Scientist: What is the target?

Colleague: It is the nucleoid-associated protein GA0070215_12938 from Micromonosporaceae, or possibly one domain of it. The site spans helices, strands and loops, and mixes hydrophobic side chains with polar and charged ones.

Scientist: The target sequence is MTPELQQLLDRAQAFEQSMRDAQDTLARSVVTGRSADGAVTMVVSGLGRLQAVRVDPDVFDRRDPEALQDAIAQAVRAAAASAGALAEQKLGPVEITLH

The starting design, a 67-residue minibinder, is MSGERRRRLREAVLRKFMEAGRRAESLEEVERIAKAYPEVYRRVERIFERLGDSEEAEREIERLLRE

Modelled complex:
């Protein structure tokens, strides 16, 4: 009935396609986050999906479980920040939700 | 060297923790696993304090790892 309604629906469809394309691109992208001492590295996709955790074997010999916990927490925060920055670069300002 | 069973068992606990982290599907889950590690570490150390480097200690640690 309404060329205006048709145009609104067409724009919504184009936006959804653009969002799916960007999500596919982010899903194929890889970023990392590292602890301050470099002992822990998290590898995540641009959508924040965890792909790998790497821990320097030498930290296990120190017998300091709280230090390992802290290093992992630092790496998690850094990885989330990297994924969020990449997503902002490709989509504009968005909030990355960790799953 | 002396304490080889104790070292092997400590490594097995760490390996289980690392494998749980690798199976995690989110950064949030990894962080929860990491927060639990100090308590697991202390439980293992208390078993060694009680039972020493013994087959009984090994059985208790293996039971703990199956949780």
């Amino acid at each position: 009935m309404t060329p205006e309604l048709q145009q609104l629906l067409d724009r919504a469809q184009a936006f959804e396609q653009s969002m799916r394309d960007a999500q596919d691109t982010l899903a194929r992208s890889v970023v990392t986050g590292r602890s301050a001492d470099g002992a822990v590295t998290m590898v995540v996709s641009g959508l924040g999906r965890l792909q790998a955790v790497r821990v320097d074997p030498d930290v296990f010999d120190r017998r300091d479980p709280e230090a390992l916990q802290d290093a992992i927490a630092q790496a998690v925060r850094a990885a989330a920040a990297s994924a969020g920055a990449l997503a902002e670069q490709k989509l504009g300002p968005v909030e990355i939700t960790l799953h | 060297m002396s304490g080889e069973r104790r070292r092997r068992l400590r490594e097995a606990v760490l390996r289980k923790f690392m494998e749980a982290g690798r199976r995690a599907e989110s950064l949030e889950e990894v962080e929860r696993i990491a927060k639990a590690y100090p308590e697991v570490y202390r439980r293992v150390e208390r078993i060694f304090e009680r039972l020493g480097d013994s087959e009984e200690a090994e059985r208790e640690i293996e039971r703990l790892l199956r949780e």

Colleague: Every structure and binding effect here is computed, so however believable, none is a measurement. Each trial is compared with the parent sequence, the best design up to that point.

Scientist: Trial 1 makes the binder swaps Met18→Gly in helix 1, and Ala34→Leu and Tyr41→Phe in helix 2. What happens?

Colleague: The starting design has no reliable placement on the target, so its residues have no assignable contacts. Predicted binding is reduced, and the variant is also unplaced. Glycine might weaken helix 1, but no contacts explain the result.

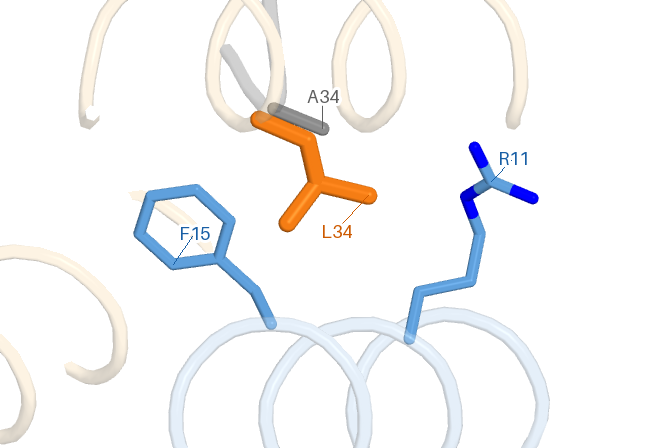
Ala34→Leu near target Arg11 and Phe15, with the parent laid onto the variant's pose, the old side chain gray, the new one orange and target residues blue. In every panel, a dashed line is a polar contact in that particular model; some don't hold up in repeat predictions, and the text doesn't count them.

Scientist: What about Arg7→Ala, Arg10→Leu and Glu28→Arg in trial 2?

Colleague: These charged residues have no known partners. Predicted affinity falls. Helix 1 loses positive charges and helix 2 gains one, but with the placement still uncertain, the cause is unclear.

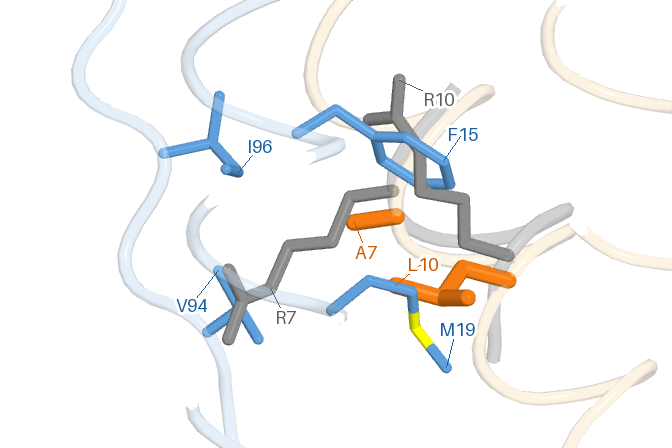
Arg10→Leu and Arg7→Ala near target Phe15, Met19, Val94 and Ile96, overlaid in the variant's pose.

Scientist: Trial 3 changes two helix 2 tyrosines, Tyr37→Arg and Tyr41→Phe. How does it fare?

Colleague: Computed binding goes down. One ring gives way to a charge and the other loses its hydroxyl, with no dependable contacts before or after.

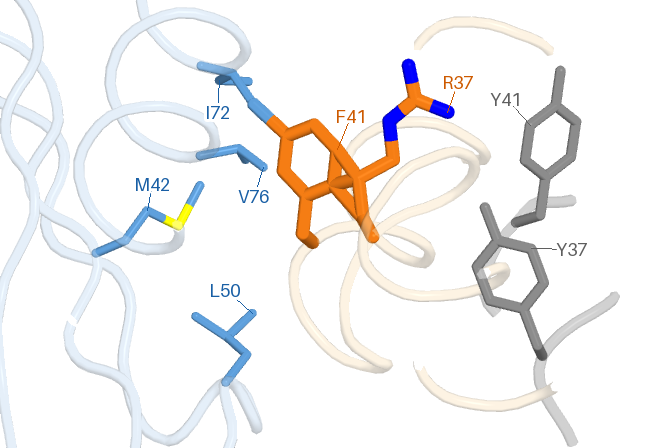
Tyr41→Phe and Tyr37→Arg near target Met42, Leu50, Ile72 and Val76, overlaid in the variant's pose.

Scientist: And trial 4, Val30→Glu with Glu31→Asp, early in helix 2?

Colleague: The pair is predicted to be harmful, and the binding mode remains unresolved. Losing a hydrophobic side chain could matter, as could aspartate's weaker taste for helices.

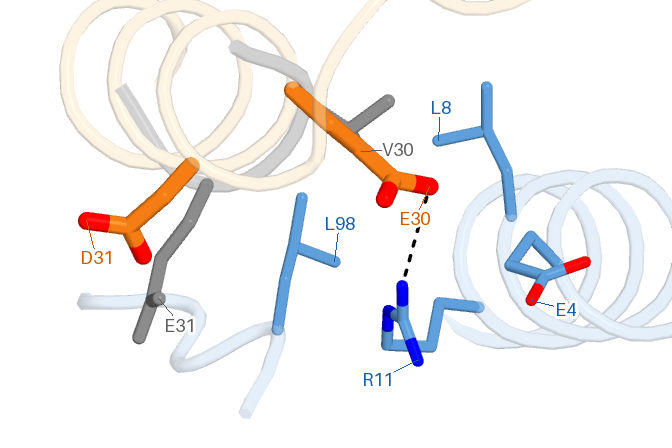
Val30→Glu and Glu31→Asp near target Glu4, Leu8, Arg11 and Leu98, overlaid in the variant's pose.

Scientist: Trial 5 has Pro38→Thr and Glu45→Arg, further along that helix. What follows?

Colleague: Predicted binding is reduced, although removing a proline often steadies a helix. There is again no trustworthy complex to explain why.

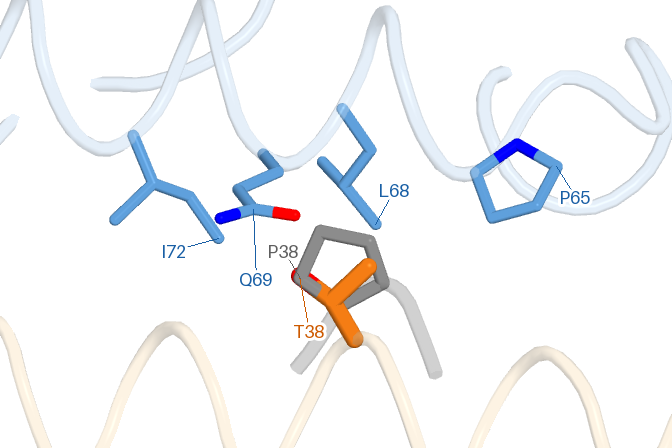
Pro38→Thr near target Pro65, Leu68, Gln69 and Ile72, overlaid in the variant's pose.

Scientist: Trial 6 pairs Leu14→Phe in helix 1 with Glu25→Gly in the following loop. What happens?

Colleague: Neither old residue has a known partner. Predicted affinity rises sharply, and the binder takes a defined position. Phe14 nestles against target Val55, Phe60, Leu68 and Ile72, while Gly25 forms a backbone-to-backbone hydrogen bond with target Leu50. The ring probably fills this hydrophobic patch better than leucine, and glycine may let the loop bend toward the target, though their effects cannot be separated. Both swaps enter the parent sequence.

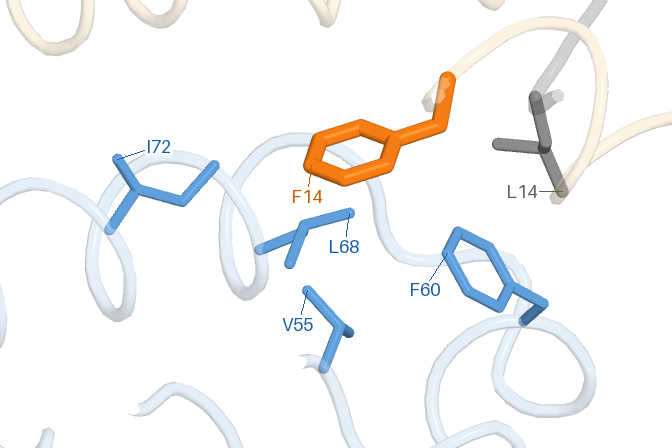
Leu14→Phe with target Val55, Phe60, Leu68 and Ile72.

Scientist: What do Phe14→Ser and Tyr41→Gln do in trial 7?

Colleague: Phe14 occupies that patch, and Tyr41 rests against target Arg63 and Pro65. Computed binding goes down steeply, and the binder can no longer be placed reliably. Smaller polar side chains probably cannot replace the rings' packing.

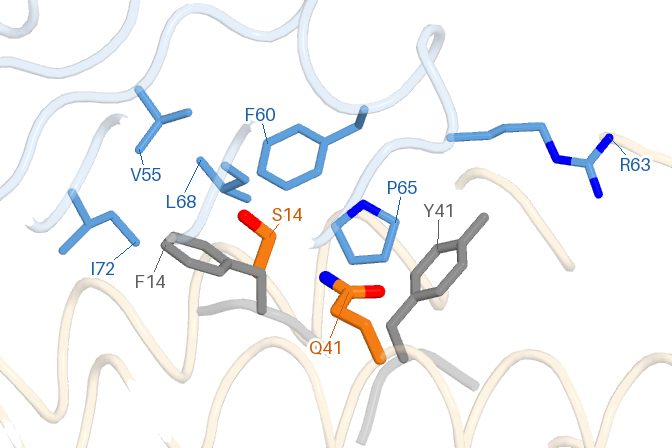
Phe14→Ser and Tyr41→Gln near target Phe60, Arg63, Pro65 and Leu68, overlaid in the parent's pose.

Scientist: Trial 8 combines Glu31→Trp, Ala34→Leu and Tyr37→Leu. Where do those sit?

Colleague: Along helix 2, where Glu31 meets target Val76, Ala34 meets Ile72, and Tyr37 meets Pro65 and Leu68. The modelled interface deteriorates badly. Trp31 reaches target Ala73, Val76 and Arg77, and Leu34 touches Gln69, Ile72 and Ala73, but Leu37 keeps only Leu68. The loop's hydrogen bond to target Leu50 disappears, as does binder Leu27's contact with target Met42. The added bulk may lever the loop away.

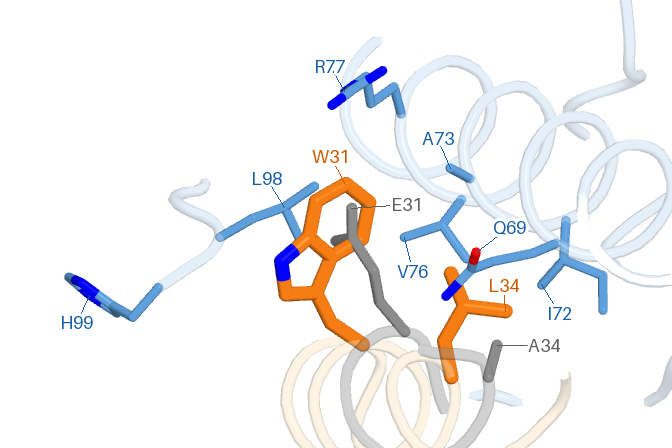
Glu31→Trp and Ala34→Leu with target Gln69, Ile72, Ala73, Val76 and Arg77.

Scientist: How about trial 9, with Arg7→Glu, Phe14→Leu and Val30→Leu?

Colleague: Arg7 lies against target Phe60 and forms a salt bridge with Asp61, Phe14 covers the hydrophobic patch, and Val30 touches target Leu50. Predicted binding is greatly reduced, leaving no clear docking position. Glutamate may repel Asp61, and leucine at 14 may underfill the patch.

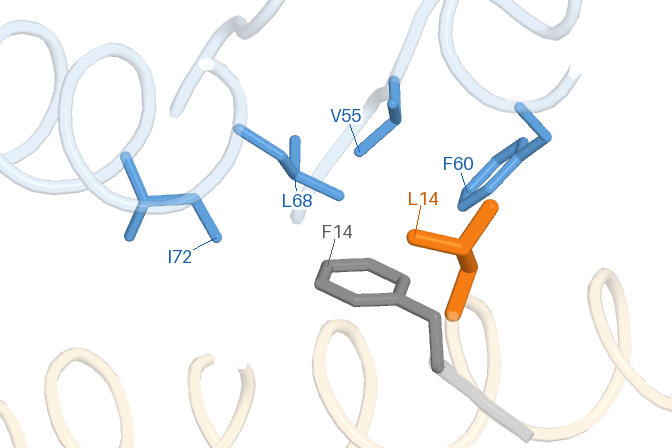
Phe14→Leu near target Val55, Phe60, Leu68 and Ile72, overlaid in the parent's pose.

Scientist: And Ala12→Arg with Phe14→Ala in trial 10?

Colleague: Unlike Phe14, Ala12 has no lasting contact with the target. Predicted affinity falls a long way. Arg12 finds no partner either, and Ala14 retains only target Phe60. The binder shifts, parting its Arg7 from target Asp61 and its Arg10 from Phe60. This suggests that the ring at 14 helps position helix 1.

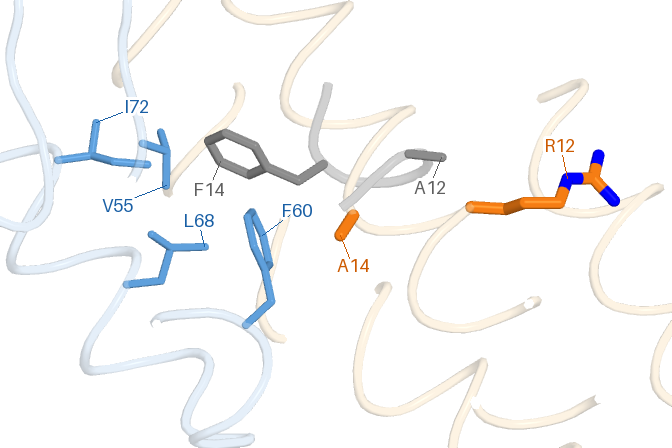
Phe14→Ala and Ala12→Arg with target Val55, Phe60, Leu68 and Ile72.

Scientist: Trial 11 brings Ala24→Phe and Tyr37→Phe. What is the result?

Colleague: Ala24, in the loop, has no consistent partner, while Tyr37 leans on target Pro65 and Leu68. The pair is predicted to be very harmful, and the placement becomes uncertain. A bulky ring might distort the loop, or the lost hydroxyl might matter, but the contacts do not settle it.

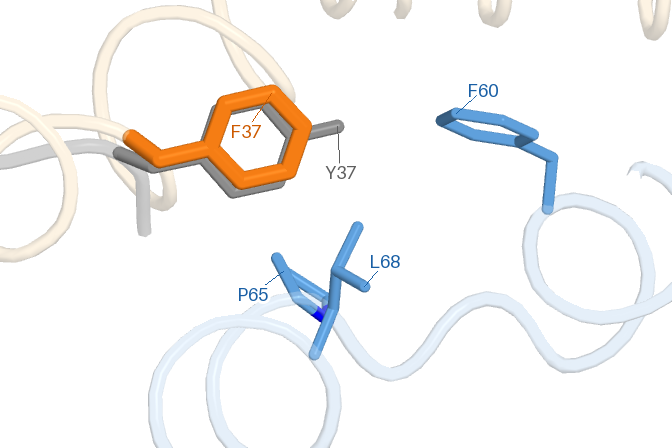
Tyr37→Phe with target Phe60, Pro65 and Leu68.

Scientist: What comes of Glu11→Lys, Glu31→Lys and Glu45→His in trial 12?

Colleague: Glu11 touches target Phe60, Glu31 touches Val76, and Glu45 just grazes Arg63. Computed binding goes down heavily, with no convincing arrangement of the complex. A more positive binder may be a poor match for target Arg63 and Arg77.

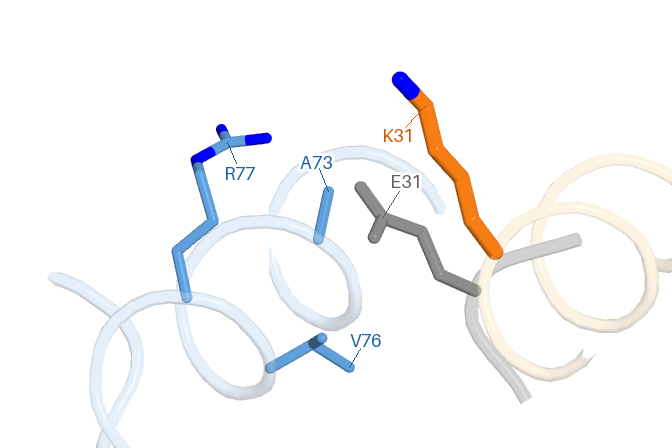
Glu31→Lys near target Ala73, Val76 and Arg77, overlaid in the parent's pose.

Scientist: Trial 13 combines Gly21→Leu, Arg22→Glu and Ala34→Met. How does it fare?

Colleague: Late in helix 1, Gly21 brushes target Leu50 and Arg22 rests on Val53, while Ala34 meets target Ile72. The modelled interface improves, and all three swaps join the parent sequence. Met34 spreads over target Leu68, Gln69 and Ile72, its backbone hydrogen bonding to Gln69. Leu21 only skims target Val53, Val55 and Ile72, and Glu22 has no stable partner.

The binder also shifts. Its Met18 reaches target Val55 and its Tyr41 gains a hydrogen bond to Arg63, while Phe14 leaves target Val55 and Leu68. Flexible methionine may fit this surface better than short alanine or branched leucine, but the credit belongs to the whole set.

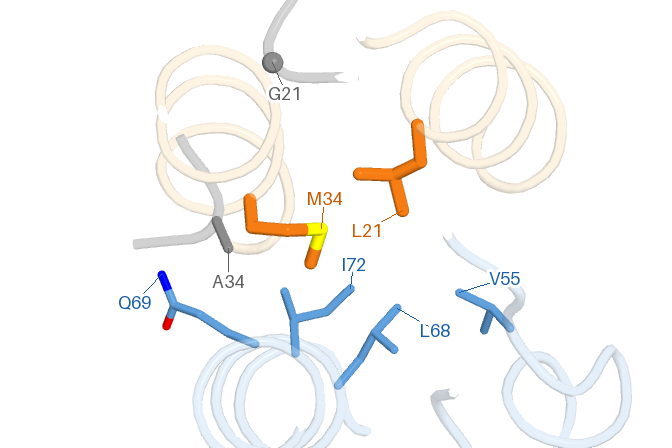
Ala34→Met and Gly21→Leu with target Val55, Leu68, Gln69 and Ile72.

Scientist: What about trial 14, with Glu11→Arg, Glu22→Ser and Lys35→Glu?

Colleague: Glu11 lies against target Phe60, Glu22 is free, and Lys35 hardly reaches target Gln69. Predicted binding is essentially unchanged, so the parent sequence stays. The new residues keep the same contacts. Position 11 probably packs through its side-chain carbons, which either charge can supply, and the other two seem peripheral.

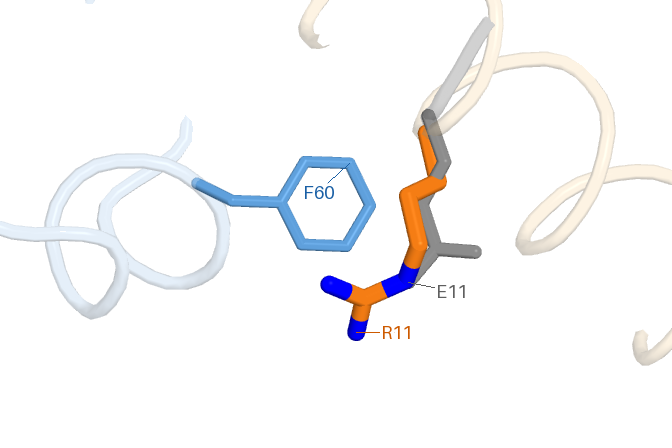
Glu11→Arg with target Phe60.

Scientist: Trial 15 makes Arg10→Asn and Tyr41→His. What do the old residues touch?

Colleague: Arg10 contacts target Phe60 and, despite their shared charge, Arg63. Tyr41 lies against target Arg63 and Pro65, hydrogen bonding to the arginine's backbone and side chain. Predicted affinity falls sharply. Asn10 keeps only Phe60, His41 keeps only Pro65, and binder Glu45 loses the salt bridge it makes with Arg63 in the parent sequence. The shorter side chains probably cannot sustain the network around that arginine.

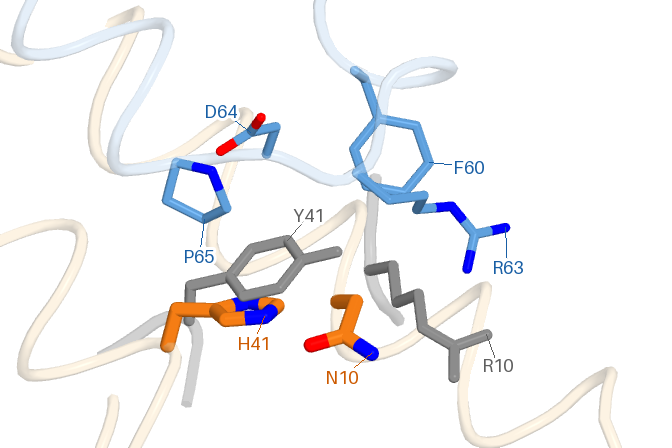
Tyr41→His and Arg10→Asn with target Phe60, Arg63, Asp64 and Pro65.

Scientist: And Arg10→Gln, Ser26→Thr and Pro38→Tyr in trial 16?

Colleague: Arg10 spans target Phe60 and Arg63, the loop's Ser26 grazes target Leu50, and Pro38 sits against target Pro65 and Gln69. The modelled interface deteriorates markedly. Gln10 loses Arg63, Thr26 stays marginal, and Tyr38 trades Gln69 for packing and a hydrogen bond with target Glu66. Meanwhile binder Tyr37 leaves Leu68, and Met34 and Tyr41 each lose a hydrogen bond. The larger ring may displace helix 2, though losing Arg10 could also be responsible.

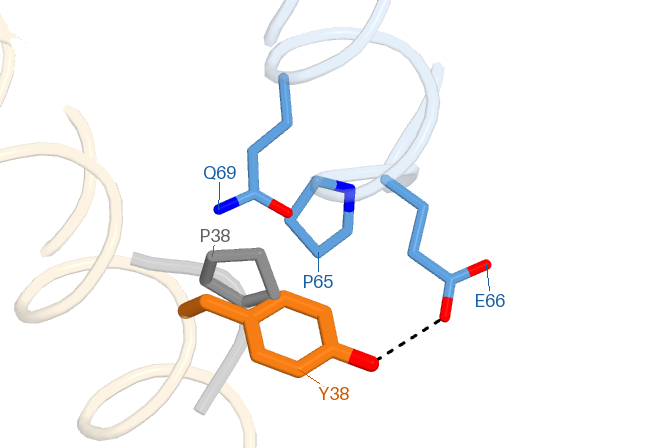
Pro38→Tyr with target Pro65, Glu66 and Gln69.

Scientist: Trial 17 replaces two methionines, Met18→Phe and Met34→Leu. What follows?

Colleague: Met18 touches target Val55, and Met34 covers target Leu68, Gln69 and Ile72. Predicted binding is strongly reduced, and no reliable placement remains. Both replacements are hydrophobic, so shape and flexibility probably matter at one or both positions.

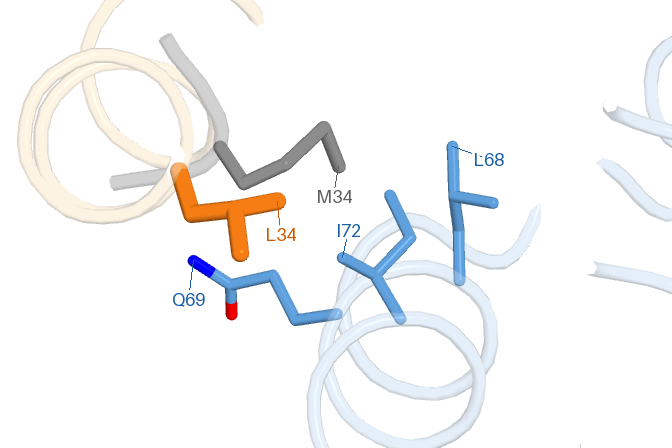
Met34→Leu with target Leu68, Gln69 and Ile72.

Scientist: What do Met34→Ala, Pro38→Val and Tyr41→Leu do in trial 18?

Colleague: Met34 covers that same stretch, Pro38 meets target Pro65 and Gln69, and Tyr41 holds Arg63 and Pro65. Computed binding goes down greatly. Val38 preserves proline's contacts, but Ala34 keeps only Ile72 and Leu41 only Pro65, and binder Glu45 loses its salt bridge. New packing by binder Phe17 and Leu27 apparently cannot make up for the lost reach and hydrogen bonds.

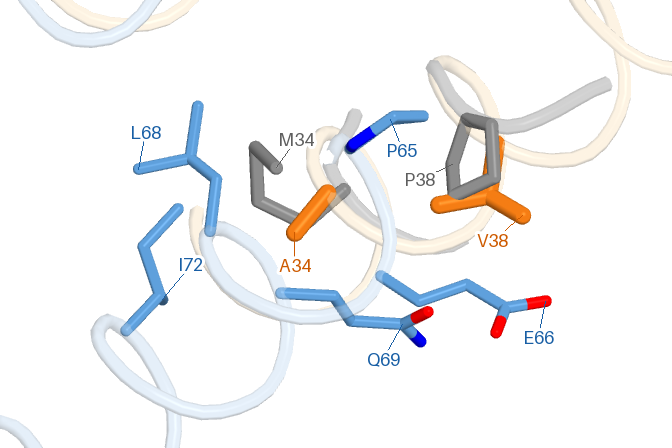
Met34→Ala and Pro38→Val with target Pro65, Glu66, Leu68, Gln69 and Ile72.

Scientist: Which design ranks highest overall?

Colleague: The one from trial 13, carrying Leu14→Phe, Gly21→Leu, Arg22→Glu, Glu25→Gly and Ala34→Met. Its predicted binding is greatly improved over the start, and its interface is modelled with confidence. Its sequence is MSGERRRRLREAVFRKFMEALERAGSLEEVERIMKAYPEVYRRVERIFERLGDSEEAEREIERLLRE

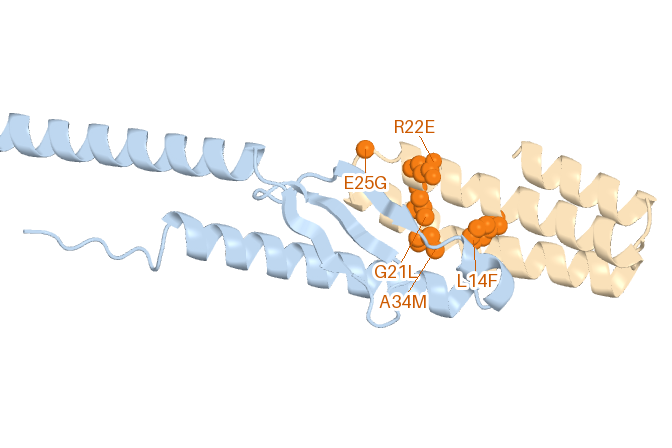
The whole final complex, with the target pale blue, the binder pale orange and side chains that differ from the start as orange spheres.

Scientist: So what does this target want from a binder?

Colleague: On helix 1, the predictions favor an aromatic Phe14 against target Val59 and Phe60, with the long side chains of binder positions 7, 10 and 11 also around Phe60. Arg7 pairs with target Asp61, and a flexible Met18 meets Val55. Glycine at 25 may suit the loop, and a hydrophobic Leu27 rests on target Met42.

On helix 2, they favor an unbranched Met34 across target Leu68, Gln69 and Ile72, with Tyr37 and a compact Pro38 around target Pro65. Tyr41 offers both a ring and hydrogen bonds to target Arg63, backed by salt bridges from binder Glu45 to Arg63 and binder Arg42 to target Glu66.

Positions 11, 22 and 35 appear to tolerate other polar residues. The predictions disfavor variants that shrink position 14, put leucine at 34, crowd 31 or 38, or replace Arg10, Tyr37 or Tyr41. Because the swaps come in groups, each preference is an inference, but together they argue against gaining local contacts at the expense of the packing on target Phe60 or the network around Arg63.